Nanobody substitutions against the MPN domain of PFLU_5982

The target is the MPN domain of the UPF0758 protein PFLU_5982 from Pseudomonas fluorescens.

Target sequence: VLESPKAVRDYLKAMLRHEPHEIFGCLFLDSRHRVLGFEALSQGTIDAAMVYPRQVVKRALAYNAAALILCHNHPSGSLEPSAADRKLTKLLQKALEVVDVRVLDHIIVGDGDPLSMAEYGWL

Starting nanobody sequence: QLQLVESGGGLVQAGGSMRLSCAASGSISFSWMGWHRQAPGKQRELVAAISRPGTGYDDSVKGRFTISRDNTKNTVYLQMNSLKVEDTAVYYCARLSDVSPGGYDYWGQGTQVTVSS

A model of the two together, with the target as the first chain:
């Protein structure tokens, strides 16, 4: 189980905390865990929770990523991962494993220090 | 080795404005850059971040501070408006290099910002 460093959690909080909708994003990494880029892959509208594994895989391959960190914000400020968050994380982990991309963590952004799902054993 | 040099700090009255600059010795076009600050007796905290797709801010500065960059000059800026006494700190520029412990591979020397009432 890998934990994301505080620096990554701080940057993700800065990027996502004030977004009024749930935004699902990915931090794409090379094989040495160097940062290749960050993308918001789903933005809140009427149906804000739609995250498609093929979209995540497509972007991971476009970056030639070896690994990634998932993230999303809860506009309410809650840091608690929902059952849906946990289910989505496992689904994406399986999909990315097929293309040899490792999901290192899923970071929940809310009020306070972002929550690392890996740190708390959800990965 | 990438070097970062901050400038533009000084003394300013509350309500005032100030612009900080961070000059890089090499390209920052695809770097994830940030401005951090450290007030006396406090931990260094990220206040603004910029990456290729966008920018982000700490709650305490959102709406008042704007981070930007000029890739042709390899320079990152922090425009600080509506300054408050609690914004008093040494401001540092840094590049996020990886997700390992210690995550930043370069820091500047810092520039002091002092906001008086």
């Amino acid at each position: 189980v890998l934990e994301s460093p505080k620096a990554v959690r701080d940057y993700l909080k800065a990027m996502l905390r004030h977004e009024p909708h749930e935004i699902f994003g990915c931090l794409f990494l090379d094989s040495r865990h160097r940062v290749l880029g960050f993308e918001a892959l789903s933005q809140g509208t009427i149906d804000a929770a739609m995250v498609y594994p093929r979209q995540v895989v497509k972007r991971a391959l476009a970056y030639n990523a070896a690994a990634l960190i998932l993230c999303h914000n809860h506009p309410s400020g809650s840091l608690e991962p929902s059952a849906a968050d946990r289910k989505l994380t496992k689904l994406l982990q399986k999909a990315l494993e097929v293309v040899d991309v490792r999901v290192l963590d899923h970071i929940i952004v809310g009020d306070g220090d972002p929550l690392s799902m890996a740190e708390y054993g959800w990965l | 080795q990438l070097q970062l040099v901050e400038s533009g700090g000084g003394l300013v009255q509350a309500g005032g404005s100030m612009r900080l600059s961070c000059a890089a010795s090499g390209s920052i076009s695809f770097s994830w850059m940030g401005w951090h600050r450290q007030a006396p007796g406090k931990q260094r905290e990220l206040v603004a971040a910029i990456s290729r797709p966008g920018t982000g801010y700490d709650d305490s500065v959102k709406g008042r501070f704007t981070i930007s960059r000029d890739n042709t000059k390899n320079t990152v800026y922090l425009q600080m408006n509506s300054l408050k006494v609690e914004d008093t700190a040494v401001y540092y520029c840094a590049r996020l290099s990886d997700v390992s412990p210690g995550g930043y591979d370069y820091w500047g020397q810092g520039t002091q910002v002092t906001v008086s009432s």

The site on the target combines a helical face carrying A7, D10, Y11, A14 and M15, strand residues including L27, L29 and F38, and a loop running through H33, R34 and V35. Numbering is sequential along each chain and follows no antibody scheme. All structures and binding outcomes here are computed, not measured.

Q: What does A49→M do in the binder's CDR2?

A: It gives a predicted loss. A49 rests against target Y11, whereas the methionine variant has no reliably modelled pose. The longer side chain may not fit there.

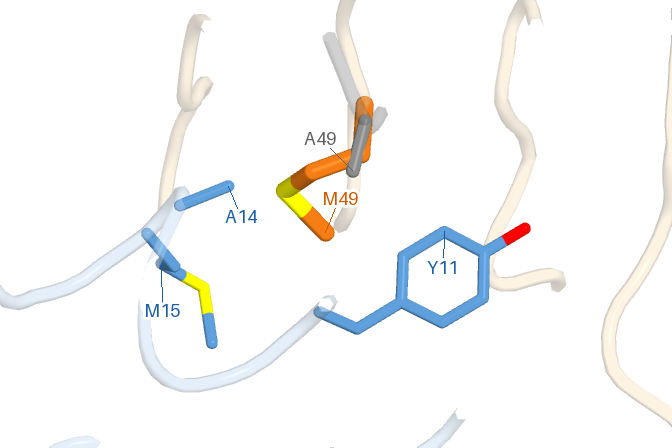
A49→M near target Y11, A14 and M15, with the old side chain gray, the new one orange and target residues blue. Dashes in these pictures mark polar contacts in a single prediction; some don't hold up in repeat predictions, and the text doesn't count them.

Q: How does Y104→M in CDR3 fare?

A: The variant is a poorer predicted binder. Y104 lies against target A7 and Y11, and with methionine the complex becomes uncertain. A flat ring probably covers this helical surface better than a flexible chain.

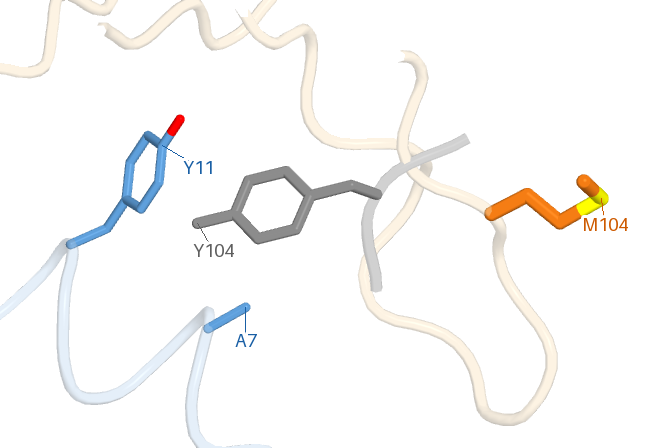
Y104→M laid onto the earlier design's pose, beside target A7 and Y11.

Q: What follows from D58→R, a charge reversal in CDR2?

A: A predicted loss follows. D58 has no lasting contact with the target, and the arginine variant cannot be placed with confidence, so the contacts do not explain the result.

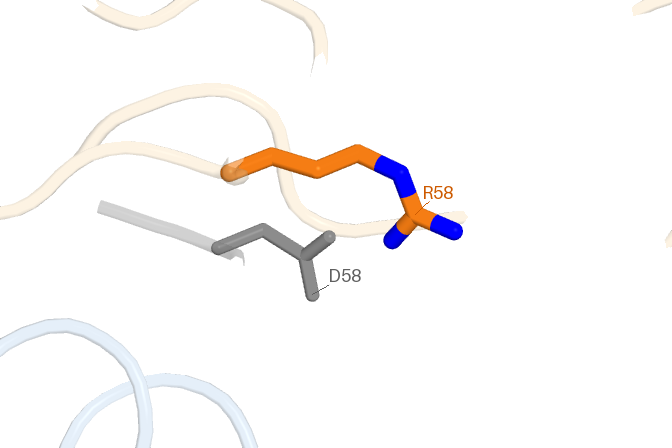
D58→R, with no target residue near enough to draw.

Q: What about G56→F/S100→Y, in CDR2 and CDR3?

A: The pair brings a large predicted loss. G56 only grazes target A14 and M15, as S100 does target P5, and the variant has no dependable pose. An added ring may crowd the interface, but this step cannot say which.

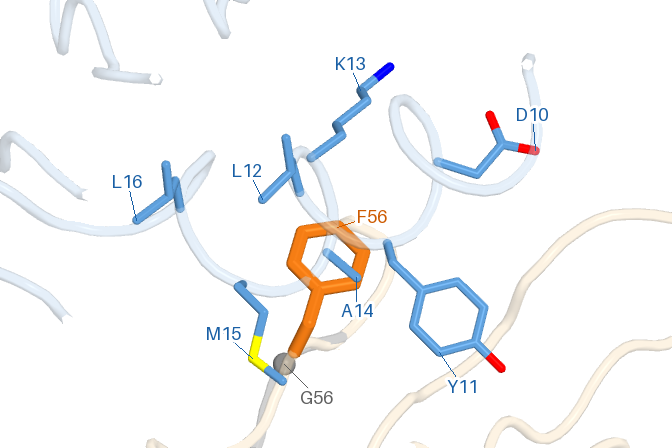
G56→F laid onto the earlier design's pose, with target residues D10 through L16.

Q: How does S97→V/D105→H, both in CDR3, compare with the start?

A: It is a better predicted binder and becomes the current lead. Where S97 brushes target R34 and V35, V97 makes a backbone-to-backbone hydrogen bond with V35. Valine favors an extended backbone, which may help that pairing. H105 lightly meets target A7 and Y11, where D105 has no steady contact.

Elsewhere, binder H36 now packs against target Y11, while G34 loses its backbone hydrogen bond to that residue. Binder W32 and V99 also lose their packing with target V35 and P5, respectively. Neither substitution can take the credit alone.

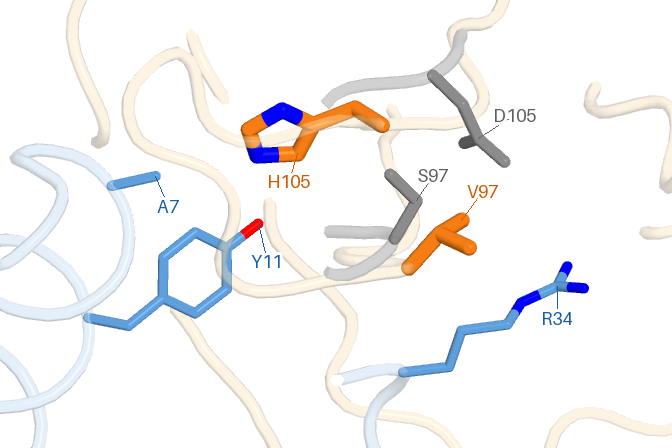
S97→V/D105→H with target A7, Y11 and R34.

Q: What happens with G34→M/L96→W, in CDR1 and CDR3?

A: The predicted loss is large. G34 skims target Y11 and L96 packs against it, but the variant yields no trustworthy complex. Enlarging both plausibly leaves too little room for the tyrosine.

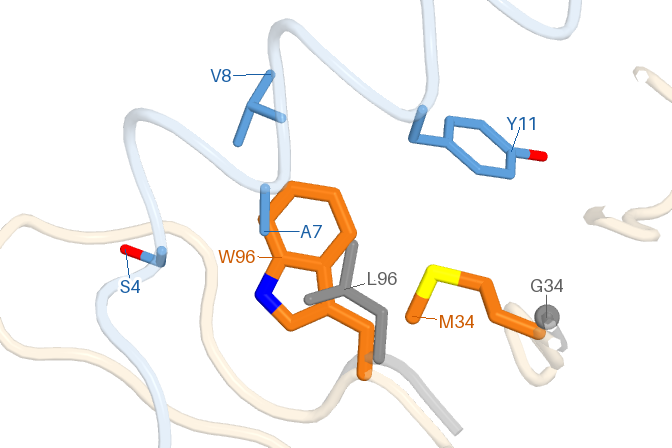
G34→M/L96→W with target S4, A7, V8 and Y11.

Q: What is the effect of W32→K in CDR1?

A: It makes a far poorer predicted binder. W32 covers target Y11, L12, M15, L27 and F38, and the lysine variant has no reliable placement. Burying a charge in this largely hydrophobic patch is likely costly.

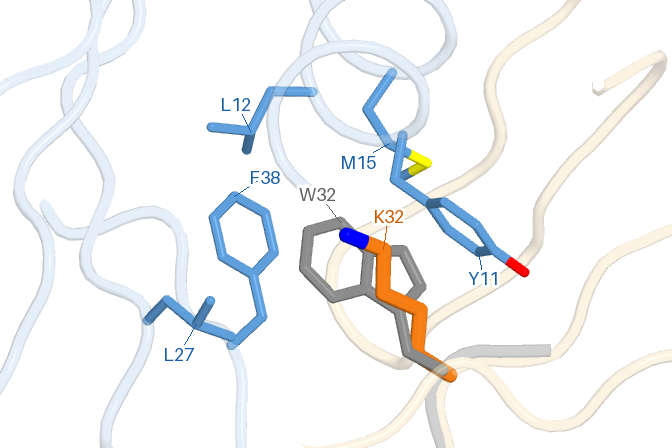
W32→K laid onto the earlier design's pose, with target Y11, L12, M15, L27 and F38.

Q: And W32→I, at the same position?

A: Predicted binding is about unchanged, so W32 stays. Isoleucine keeps target Y11 and F38 and trades L12, M15 and L27 for V35, while binder H36 stops packing against Y11. A smaller hydrophobic side chain seems sufficient.

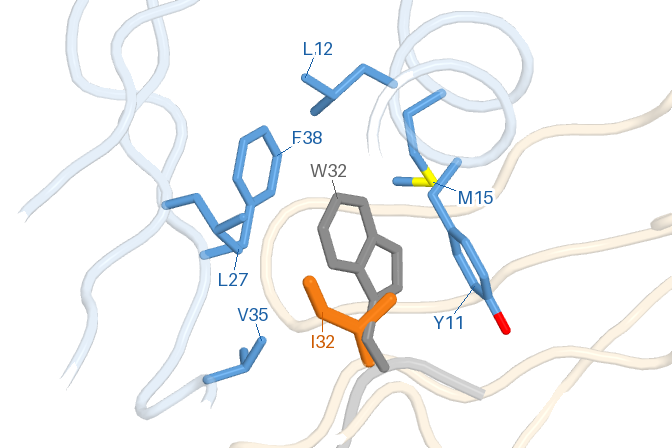
W32→I with target Y11, L12, M15, L27, V35 and F38.

Q: How does A49→L/L96→I, in CDR2 and CDR3, turn out?

A: It is a much poorer predicted binder. Both original residues sit against target Y11, and the variant's pose is uncertain. Crowding at position 49 would agree with the methionine result, though isoleucine's branching near the backbone at 96 may also matter.

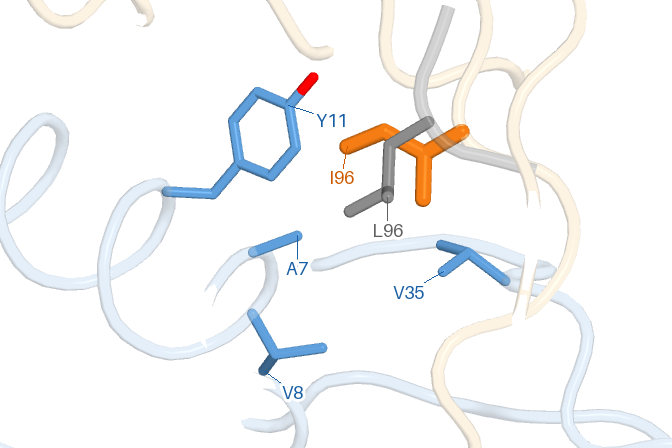
L96→I with target A7, V8, Y11 and V35.

Q: What does S100→F do in CDR3?

A: There is no clear predicted gain or loss, and serine is kept. A glancing contact with target P5 gives way to one with H33, so the ring appears to find little to cover. Binder W32 regains target V35, while D98 loses its packing against target R34.

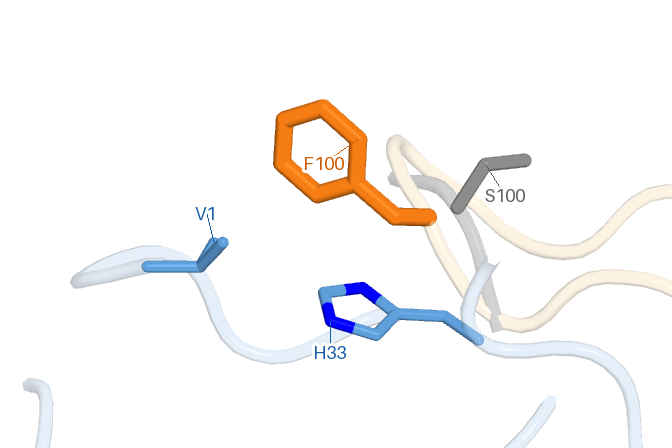
S100→F with target V1 and H33.

Q: What comes of R52→S in CDR2?

A: The variant is a comparable predicted binder and is not carried forward. R52 only just reaches target E39 and Y63, and serine only just reaches F38. Neither appears to contribute much in this design.

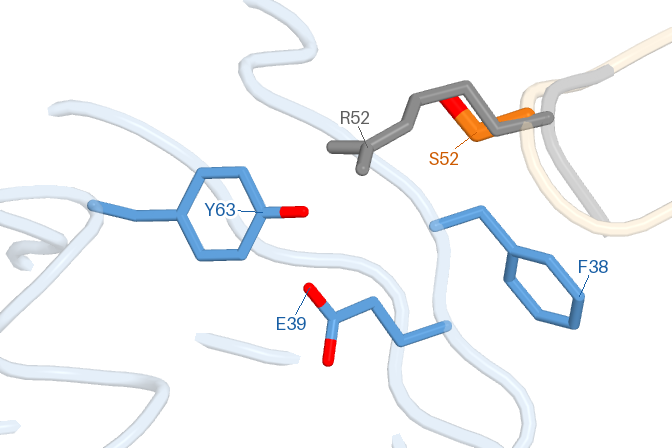
R52→S with target F38, E39 and Y63.

Q: How does G56→M in CDR2 fare?

A: It causes a large predicted loss. Glycine sits at the edge of target A14 and M15, and with methionine no convincing pose emerges. Together with the earlier pair containing G56→F, this suggests that the position lacks room for bulk or needs glycine's backbone freedom.

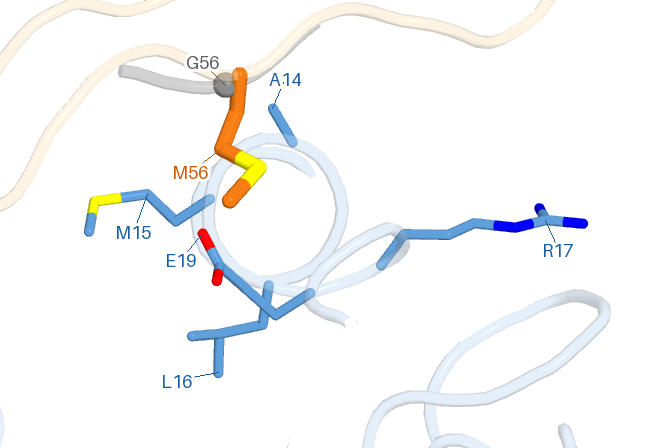
G56→M with target A14, M15, L16, R17 and E19.

Q: What about P53→E, also in CDR2?

A: This is a poorer predicted binder. Both residues pack against target F38, though binder H36 loses its packing with target Y11. A carboxylate may suit that surface, next to target E39, less well than proline's rigid, nonpolar ring.

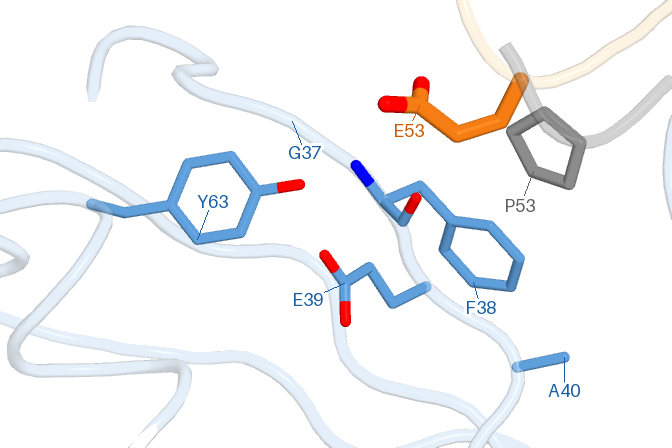
P53→E with target G37, F38, E39, A40 and Y63.

Q: What is the effect of M33→W in CDR1?

A: Predicted binding stays about level, and methionine remains. Either residue has only marginal contact with target Y11, suggesting that the side chain points away from the interface. Binder H105 gains packing against Y11 without evident benefit.

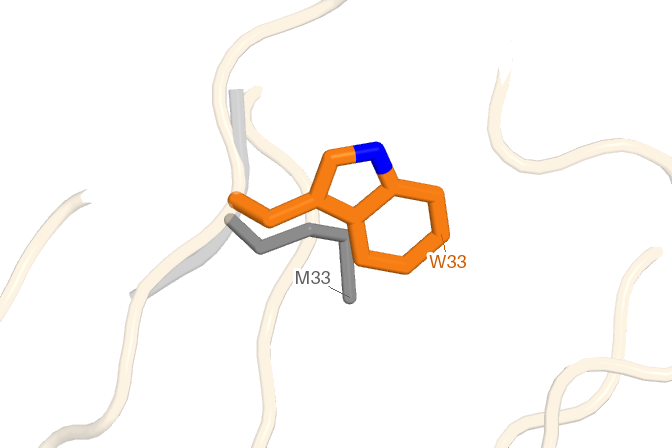
M33→W, with no target residue near enough to draw.

Q: What happens with W32→L in CDR1?

A: It brings a predicted gain, and the variant becomes the current lead. Of tryptophan's target partners Y11, L12, M15, L27 and F38, leucine keeps only Y11, while binder P53 gains packing against target A40. A compact hydrophobic residue may let neighboring loops settle better. Since isoleucine gives no such gain, shape probably matters as well as size.

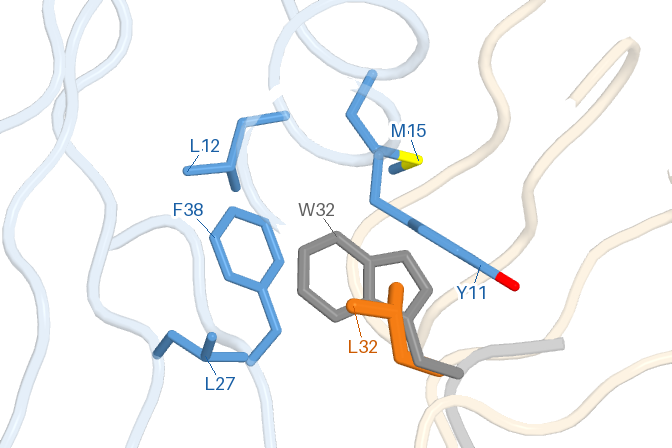
W32→L with target Y11, L12, M15, L27 and F38.

Q: How does S51→F in CDR2 compare with the current lead?

A: It shows a predicted loss. Serine lies against target F38, and phenylalanine extends that contact to V35 and G37. However, neighboring binder R52 loses the salt bridge to target E39 and the hydrogen bond to Y63 that it makes in the current lead. That may outweigh both the added packing and the relief of R52's like-charge approach to target R59.

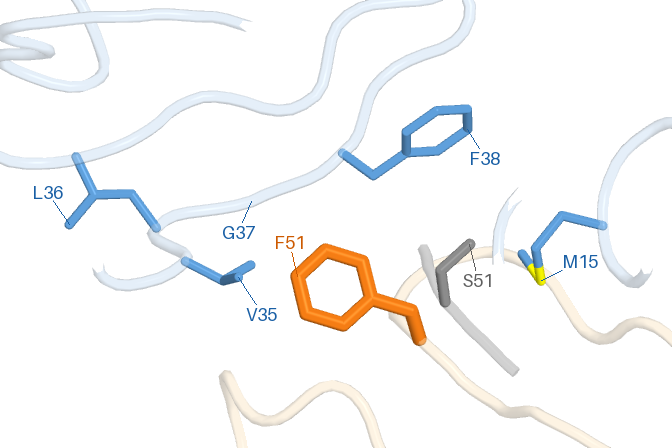
S51→F with target M15, V35, L36, G37 and F38.

Q: What follows from D98→S in CDR3?

A: The variant is a better predicted binder and takes over as the current lead. Aspartate packs against target R34, whereas serine merely brushes H33, R34 and V35. Binder S100, however, gains a hydrogen bond to target H33, so the small neutral residue may help the loop align.

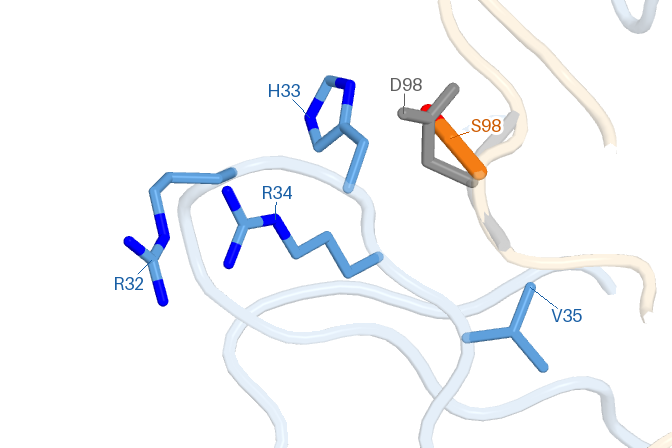
D98→S with target R32, H33, R34 and V35.

Q: What does F30→N do in CDR1?

A: It leaves predicted binding much the same, and F30 is retained. Phenylalanine grazes target L36, G37 and Y63, and asparagine grazes L36 and G37. This looks like a rim position that accepts either an aromatic or a polar side chain.

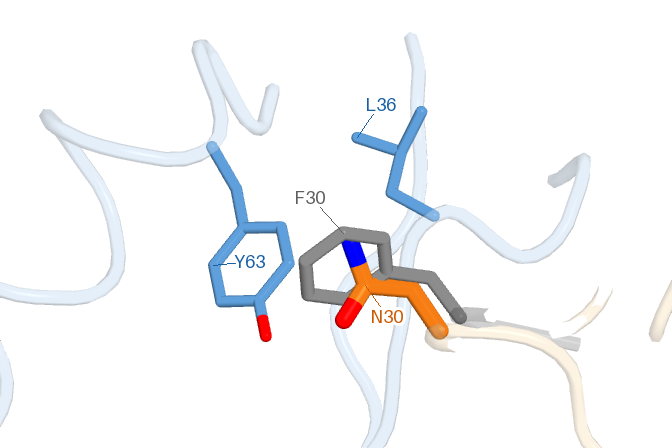
F30→N with target L36 and Y63.

The best design of the series carries W32→L/S97→V/D98→S/D105→H. It is a far better predicted binder than the start, and its interface is modelled with confidence.

Final sequence: QLQLVESGGGLVQAGGSMRLSCAASGSISFSLMGWHRQAPGKQRELVAAISRPGTGYDDSVKGRFTISRDNTKNTVYLQMNSLKVEDTAVYYCARLVSVSPGGYHYWGQGTQVTVSS

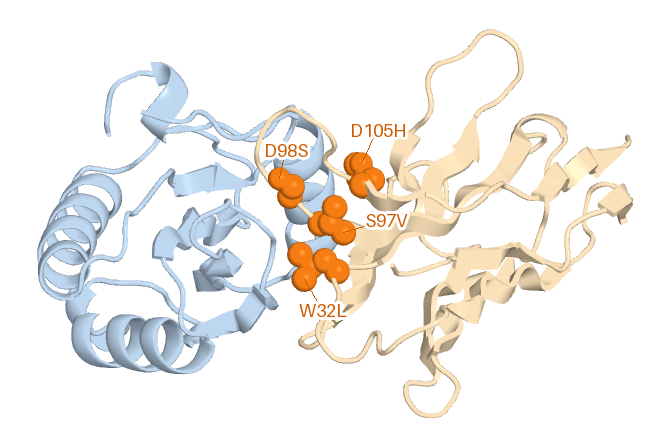
The whole final complex, with the target pale blue, the binder pale orange and side chains that differ from the start as orange spheres.

The predictions favor a binder that surrounds target Y11 with modestly sized hydrophobic side chains: L32, L46, A49 and L96. The backbones of binder M33 and I50 hydrogen-bond to that tyrosine, and L32 in the final model also reaches target V35, G37 and F38. Nearby, aromatic Y104 covers target P5 and A7, and P53 lies against target F38, E39 and A40.

They also favor a CDR3 that pairs with the target loop. V97 and V99 bond through their backbones to target V35 and H33, with V99 nestled among target V8, L29 and I69, and a small neutral residue is preferred at 98. Polar contacts complete the interface, joining binder R52 to target E39, D59 to target R17 and H18, and the Y57 backbone to target A14.

What the predictions disfavor is bulk at binder positions 49, 51 and 56, enlarging 34 and 96 together, lysine at 32, glutamate at 53, arginine at 58 and methionine at 104. Against this target, a well-fitting side chain appears to count for more than one that touches more surface.